# Fitting a nanobody to a YceI-like protein

A binder at this site faces a mixed chemical problem: the target's strands display hydrophobic side chains close to lysines, an arginine and acidic residues. Covering the nonpolar surface releases water, but any polar group buried along with it needs a new partner.

The target is a lipid/polyisoprenoid-binding YceI-like domain-containing protein from a Flavobacteriales bacterium, and the binder is a 126-residue nanobody. Every structure and binding verdict here comes from computation, not measurement.

Target sequence: MRLILICLLFSTPLIAQQYYCNNGSVSFFSEAPIENIEAVNNEVSAIVDSQTGGFAFRLKIEDFTFPNPLMQEHFNESYLESEKYPLSTFTGSIAGFSELDLSKQHNLKVKGELTIHGISKNTEMIANAQLKNGNLHISSTFDVVLDNYDVDIPKIMMYKIAEVIQVVVDMKLQNKNDE

Starting nanobody: EVQLVESGGGLVQPGGSLRLSCAASGRIDSIFATAWYRQAPGKGRELVAGIFNGGITEYADSVKGRFTISRDNAKNTLYLQMNSLRPEDTAVYYCAAAGASFKIGGEPSPSDYDYWGQGTLVTVSS

Computed backbone of the complex, before any changes:
């Protein structure tokens, strides 16, 4: 009885799976003395490499919609200066991401470089991640301090207004290979 | 505006190597993705390799395992290391950059890129 042990060690590296979308959702809210500030952007682009943990998120400032059209105009022209600084981005990597069982829900500490108004800051936040039905679902809620990004607050809004904006992220990323 | 300037092209024998460089200047904070395209005589431009600001890369099937795209953020320079060159790699190589118009996924298109360099010729011949 000949037992030929063939060690078929295919040391092929795991092929990275990339997840992406172009219709992600970012919203923000801030209380203000006269009128609350809220906006939604539903055209956020994101890509995540599940093997390396690398990620990139990008949105166009002009894609934010406000209930008040005058506030939307001021946001673009005066506050964020969207012709001069058209994009906001968040890029970085998540250590150990490839080793997660993504069929389960995970709360991950995510670190990266957040760029707003042409200013980049090292930023960390907690994100929830889970793979459901072949799609990577990502959500997060975090705060942004406007003064860190040189966003000018109009004088009428300076009476104890929150310089801190709550940002809510909700993403459904599809597998690039399922196209 | 963003300006892109390629360098490093030339004549090389089959099996040889070249390293292309693309220096970026101007409003580089408006860039999200960069890529190398090439155009052989009588053909359209085709994607060679792309890289997002987060370091995520993609490659055309014809160059996988032979070409490596990379970016030096301190120098604002995009690189293409080309190894094991073949005569069919002969083309003008273009650096491209995209920001606001870029869409992830689907078939990459030259119209997705906002800024282009002048091109650098690579000739692979005996």

Numbering runs sequentially along each chain and follows no antibody scheme. The nanobody's binding loops are CDR1, CDR2 and CDR3. Each step starts from the best design so far and is compared with it.

## Step 1

Do F32M, F52W and A100R together help or hurt predicted binding?

They hurt badly and are dropped. In the starting binder, F32 of CDR1 lies against target A56 and R58, F52 of CDR2 against target I47, and A100 of CDR3 against target K60.

The variant cannot be placed reliably, so its contacts are unknown. Methionine gives up a flat ring, tryptophan adds bulk, and arginine brings positive charge toward a lysine. Any of these could contribute.

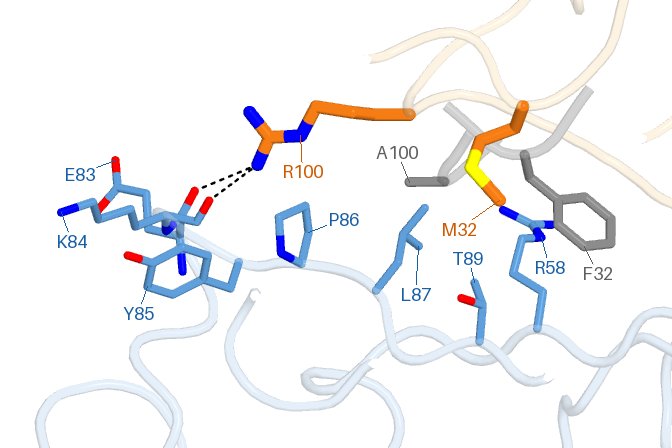
F32M and A100R near target R58, P86 and L87, with old side chains in gray, new ones in orange and target residues in blue. Each close-up shows one of several predicted models, with close polar atoms joined by dashes; the description keeps to bonds found in a majority of the models.

## Step 2

True or false: F32Q, I56D and I104L would cost the binder some of its predicted binding.

True, much is lost, and the set is discarded. Binder I56 normally covers target I47, G54 and F55, while binder I104 nestles against target Y20, S45, A46 and I47.

No dependable model of the new complex emerges. Glutamine and aspartate put polar groups where nonpolar ones were packed, and leucine changes the branching at 104, but their effects cannot be separated.

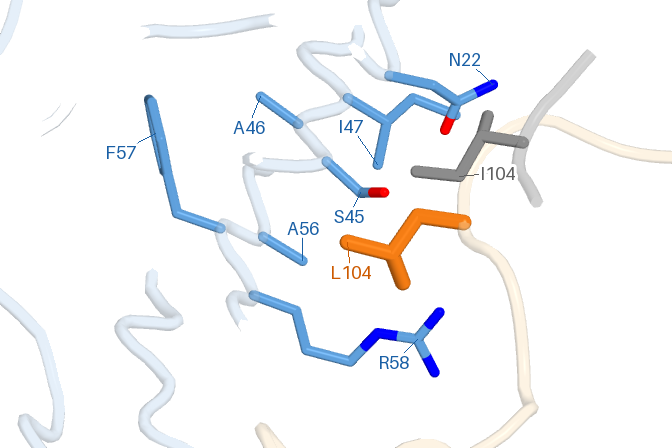
I104L beside target N22, S45, A46 and I47.

## Step 3

Good or bad for predicted binding: F32M with T57S?

Very bad, so neither is kept. Binder T57 only grazes target Q18, whereas binder F32 rests on target A56 and R58. The variant's placement is uncertain. Losing the ring seems the likelier cause, since an aromatic face suits the flat end of an arginine, though threonine could also support the shape of CDR2.

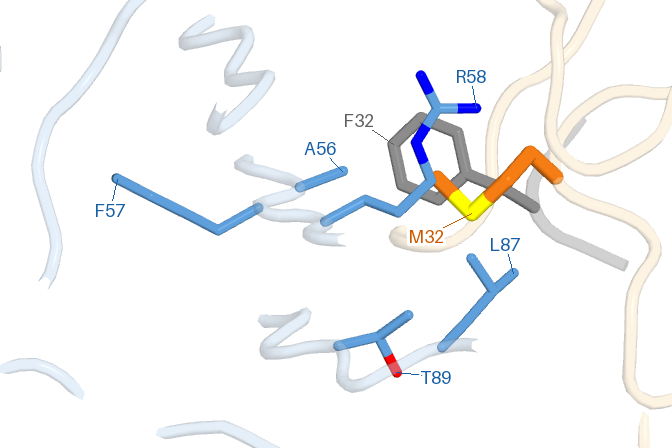
F32M with target A56, R58 and L87.

## Step 4

Does G105E disrupt the binder's modelled association with the target?

No, predicted association is essentially unaffected, and glycine stays. Binder G105 lightly touches target Y20 and K176, and the glutamate hydrogen-bonds to that lysine through its backbone, which requires no acidic side chain. Elsewhere, binder K103 gains a salt bridge to target E43 while binder A100 leaves target K60. These changes may offset one another.

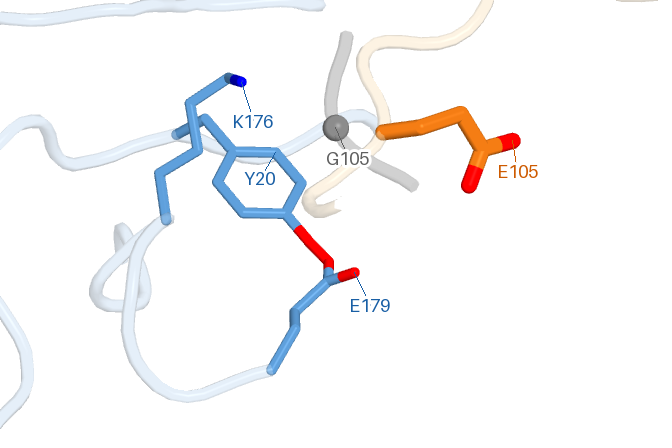
G105E near target Y20, K176 and E179.

## Step 5

Is complex formation predicted to be favoured or disfavoured by S30A?

Neither; computed binding is about the same, and serine remains. Binder S30 sits against target P86, whereas alanine merely brushes target L87. The hydroxyl and this small CDR1 contact appear to contribute little.

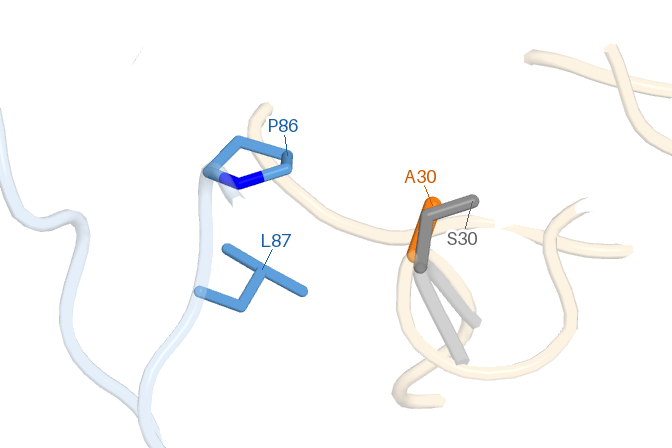
S30A beside target P86 and L87.

## Step 6

If K103L went into the binder, would the complex be more or less stable?

It is predicted to be far less stable, and lysine is retained. Leucine actually lies more snugly against target N22 than lysine does, so the direct contacts do not explain the loss. One possibility is that the lysine's charge matters, given the salt bridge it makes with target E43 in step 4.

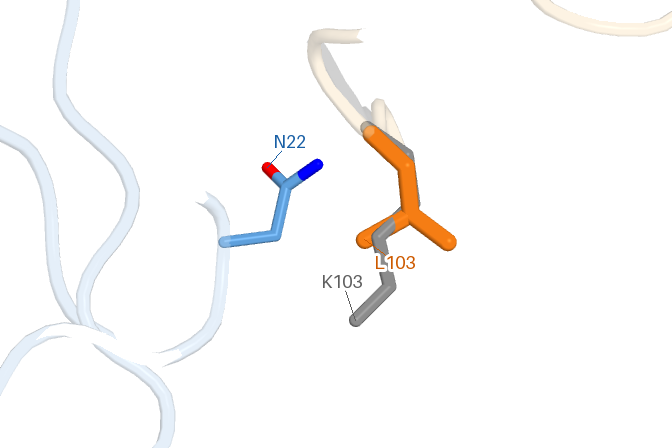
K103L next to target N22.

## Step 7

Do F32R, I56A and G105K help or hurt predicted binding?

They hurt severely, and none is carried forward. The variant has no trustworthy placement, leaving only the old contacts as a guide. Arginine at 32 would face a like charge in target R58, alanine at 56 would cover less of target I47, and lysine at 105 would approach target K176. Each is a plausible liability.

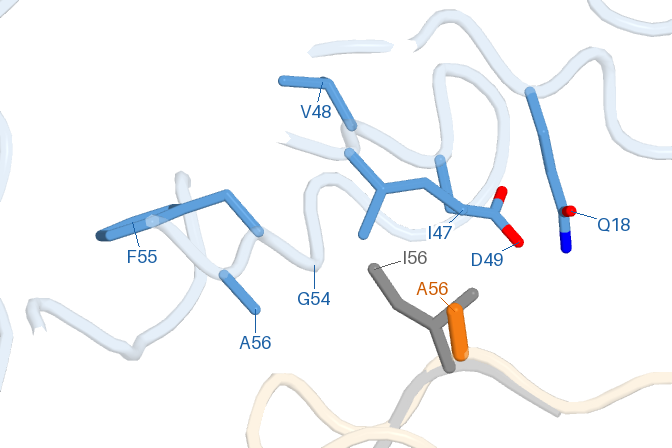
I56A, laid onto the earlier design's pose, near target I47, D49, G54 and F55.

## Step 8

True or false: G106R would cost the binder some of its predicted binding.

False; predicted binding improves, making this the best design so far. Binder G106 has no consistent partner. Arginine lies along target Y20 and K176 and hydrogen-bonds to the backbone of target N175 and D178, a good use of its nonpolar stem and polar tip.

More of CDR3 engages too: A100 meets target L87, S101 hydrogen-bonds to target K60, and K103 forms a salt bridge with target E43. Part of the benefit may therefore come from settling the whole loop.

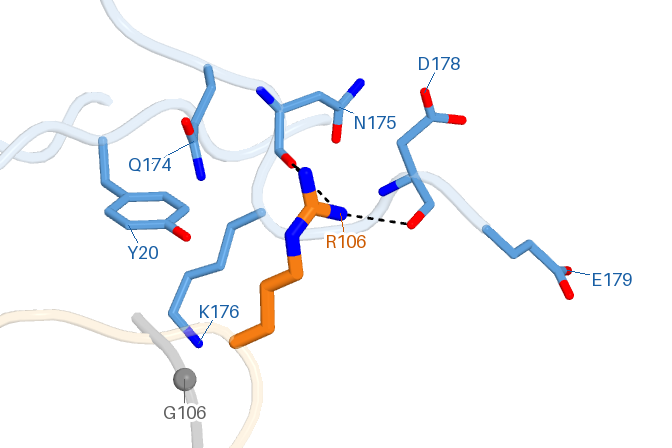
G106R among target Y20, N175, K176 and D178.

## Step 9

Good or bad for predicted binding: F52Y with G105V?

Good, and both join R106 in the best design so far. Tyrosine keeps the ring contact with target I47, and valine keeps the backbone hydrogen bond that G105 now makes to target K176.

The unchanged contacts do not explain the gain. Valine might stiffen CDR3, or the tyrosine hydroxyl might suit a partly exposed position, but neither replacement is tested alone.

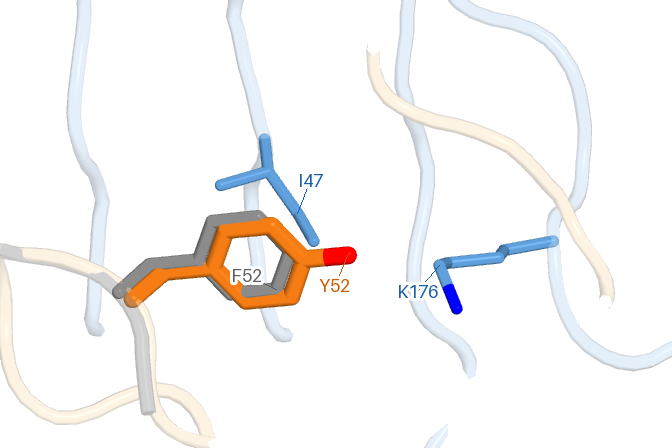
F52Y with target I47 and K176.

## Step 10

Does G54S in the binder disrupt its modelled association with the target?

Yes, predicted association weakens, and glycine is kept. This CDR2 glycine skims target G54, F55, A56, T91 and G92. Serine presses against target F55, A56 and T91, and binder I56 additionally reaches target V48. Closer contact need not mean a better fit: serine may crowd the surface or strain a turn that glycine adopts easily.

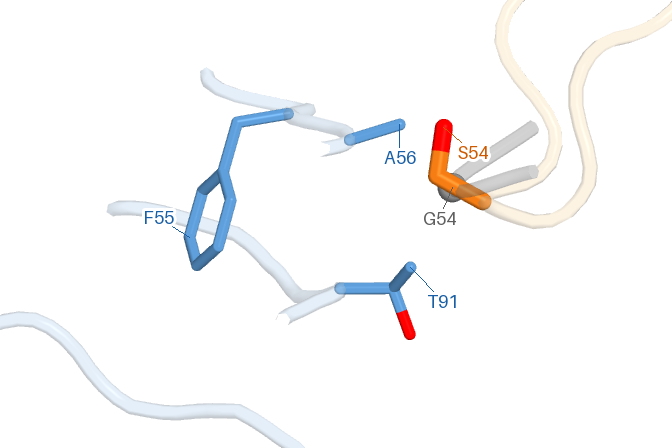
Binder G54S against target F55, A56 and T91.

## Step 11

Is complex formation favoured or disfavoured by Y52D and I104W?

The prediction is that it is strongly disfavoured, and both are dropped. Aspartate scarcely reaches target I47, which the tyrosine ring covered. Tryptophan preserves most of the isoleucine's contacts but loses target K176.

Although binder F32 picks up target T89, binder I56, A100 and S101 lose their contacts with target D49, L87 and K60, respectively. A charge beside nonpolar surface, an oversized ring shifting the loops, or both could be responsible.

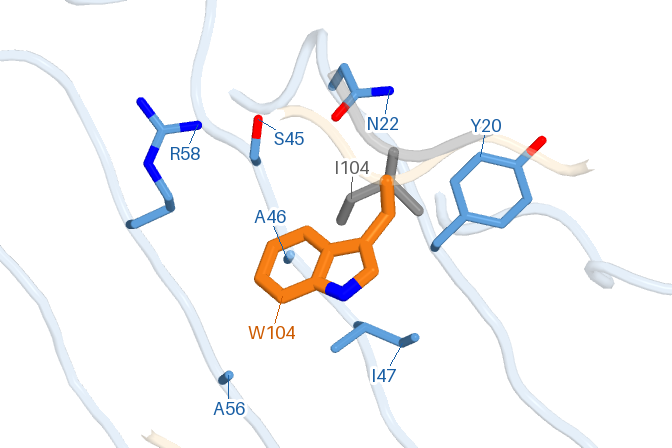
I104W among target Y20, N22, A46 and I47.

## Step 12

If D29A and F32R went into the binder, would the complex be more or less stable?

Much less stable, by prediction, so the pair is set aside. Binder D29 makes only glancing contact with target K84 and L87, which points suspicion toward exchanging the F32 ring for a positive charge beside target R58. As with the earlier variants lacking F32, no reliable bound arrangement is found.

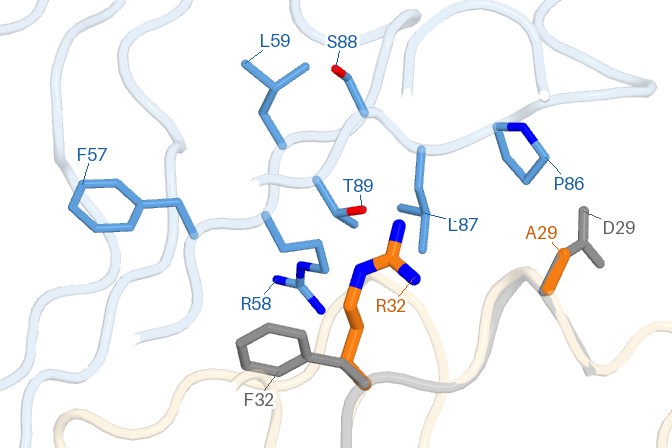
F32R and D29A, laid onto the earlier design's pose, near target R58, P86, L87 and T89.

## Step 13

Do I28T, D29F and N53P help or hurt predicted binding?

They help, and all three enter the best design so far. Phenylalanine at 29 rests against target Y85, giving CDR1 an aromatic contact that aspartate lacked. Proline at 53 sits on target A56 and T91, which asparagine only brushed, and may also steady CDR2.

Binder position 28 has no persistent contact before or after. The new packing is a reasonable explanation, although no single replacement can take the credit.

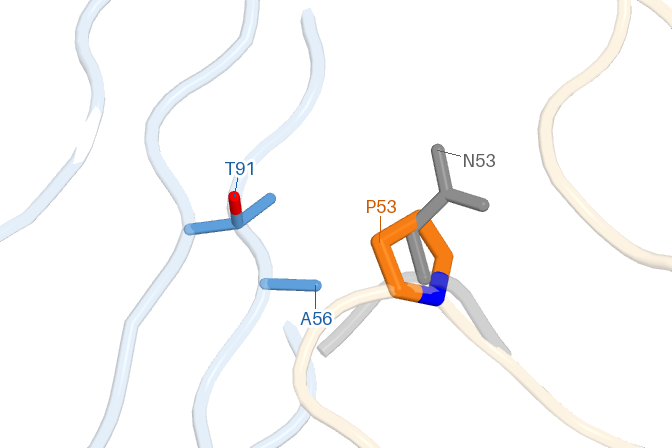
N53P beside target A56 and T91.

## Step 14

True or false: R106P would cost the binder some of its predicted binding.

False; modelled binding stays about level, and arginine remains in place. Proline gives up the hydrogen bond to the backbone of target N175, but still meets target Y20 and also contacts target K176. This suggests that positive charge is dispensable at 106. Covering Y20, or limiting the flexibility that glycine allowed, may matter more.

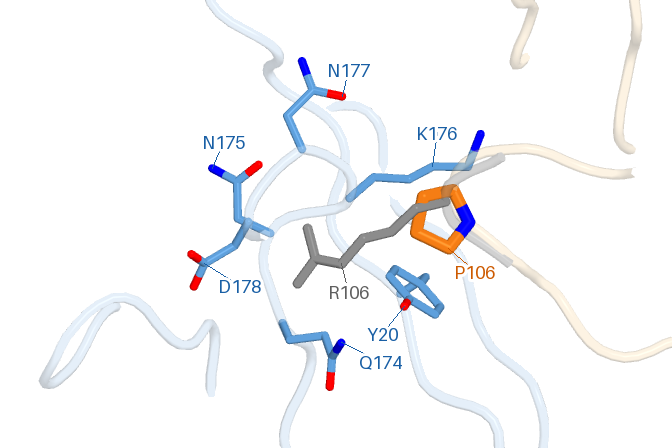
R106P near target Y20, N175 and K176.

## Step 15

Good or bad for predicted binding: P53D with R106S?

Bad, and neither is adopted. Aspartate keeps the proline's contact with target T91 but loses target A56. Serine hydrogen-bonds with target K176 but abandons target Y20 and N175.

Meanwhile, binder F29 gains target P86, and binder I104 loses target S45 and K176. The new contacts apparently fail to repay the lost packing, and either replacement could be at fault.

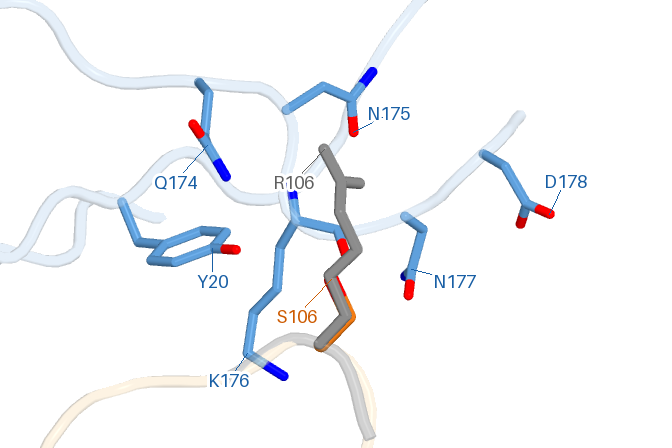
R106S near target Y20, N175 and K176.

## Step 16

Do P53D and Y113F disrupt the binder's modelled association with the target?

Yes, predicted association falls sharply, and both are rejected. Aspartate again touches target T91 without covering target A56. Binder position 113 has no lasting target contact with either ring.

Two losses sharing P53D suggest that aspartate suits this spot poorly. The contacts do not explain why this loss is larger, though the Y113 hydroxyl might have a role within the nanobody.

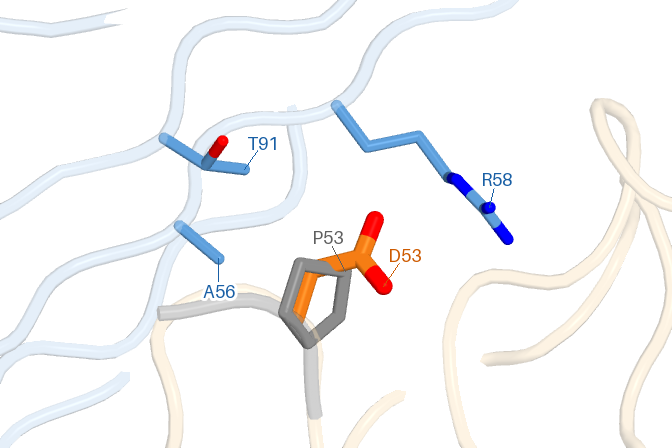
P53D with target A56, R58 and T91.

## What this target wants from a binder

The overall best design comes from step 13 and is predicted to bind far better than the start, with a confidently modelled interface. It carries I28T, D29F, F52Y, N53P, G105V and G106R.

Final nanobody: EVQLVESGGGLVQPGGSLRLSCAASGRTFSIFATAWYRQAPGKGRELVAGIYPGGITEYADSVKGRFTISRDNAKNTLYLQMNSLRPEDTAVYYCAAAGASFKIVREPSPSDYDYWGQGTLVTVSS

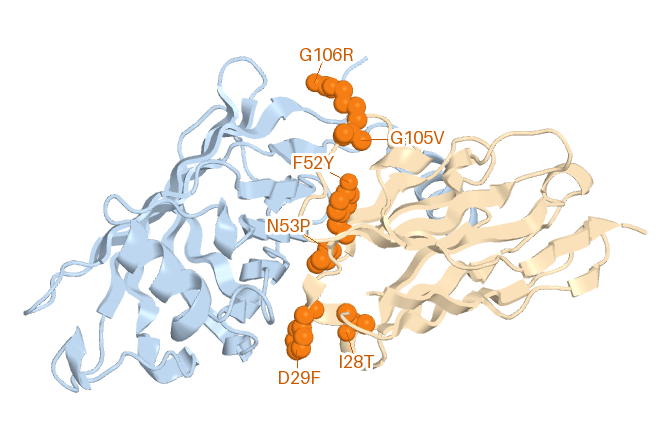
The whole final complex, with the target in pale blue, the binder in pale orange and side chains that differ from the start as orange spheres.

The predictions favour nonpolar cover over the target's strands. An aromatic ring at binder position 52 and isoleucines at 56 and 104 surround target I47, while binder F32 rests on target A56 and R58. Binder P53 and F29 extend that cover to target T91 and Y85, respectively. All these preferences are inferred from replacements made in groups.

In CDR3, single replacements favour lysine at 103, within reach of target E43, and a residue at 106 that lies against target Y20, whether arginine or proline. Binder position 105 bonds to target K176 through its backbone and accepts glutamate or valine. Polar links from binder E58 to target K176 and from binder S101 to target K60 accompany the packing.

The predictions argue against leucine at binder position 103 and serine in place of the binder's G54. Less directly, they discourage removing the F32 ring, enlarging I104 to tryptophan, or placing aspartate at binder positions 52, 53 or 56, where the target presents largely nonpolar surface.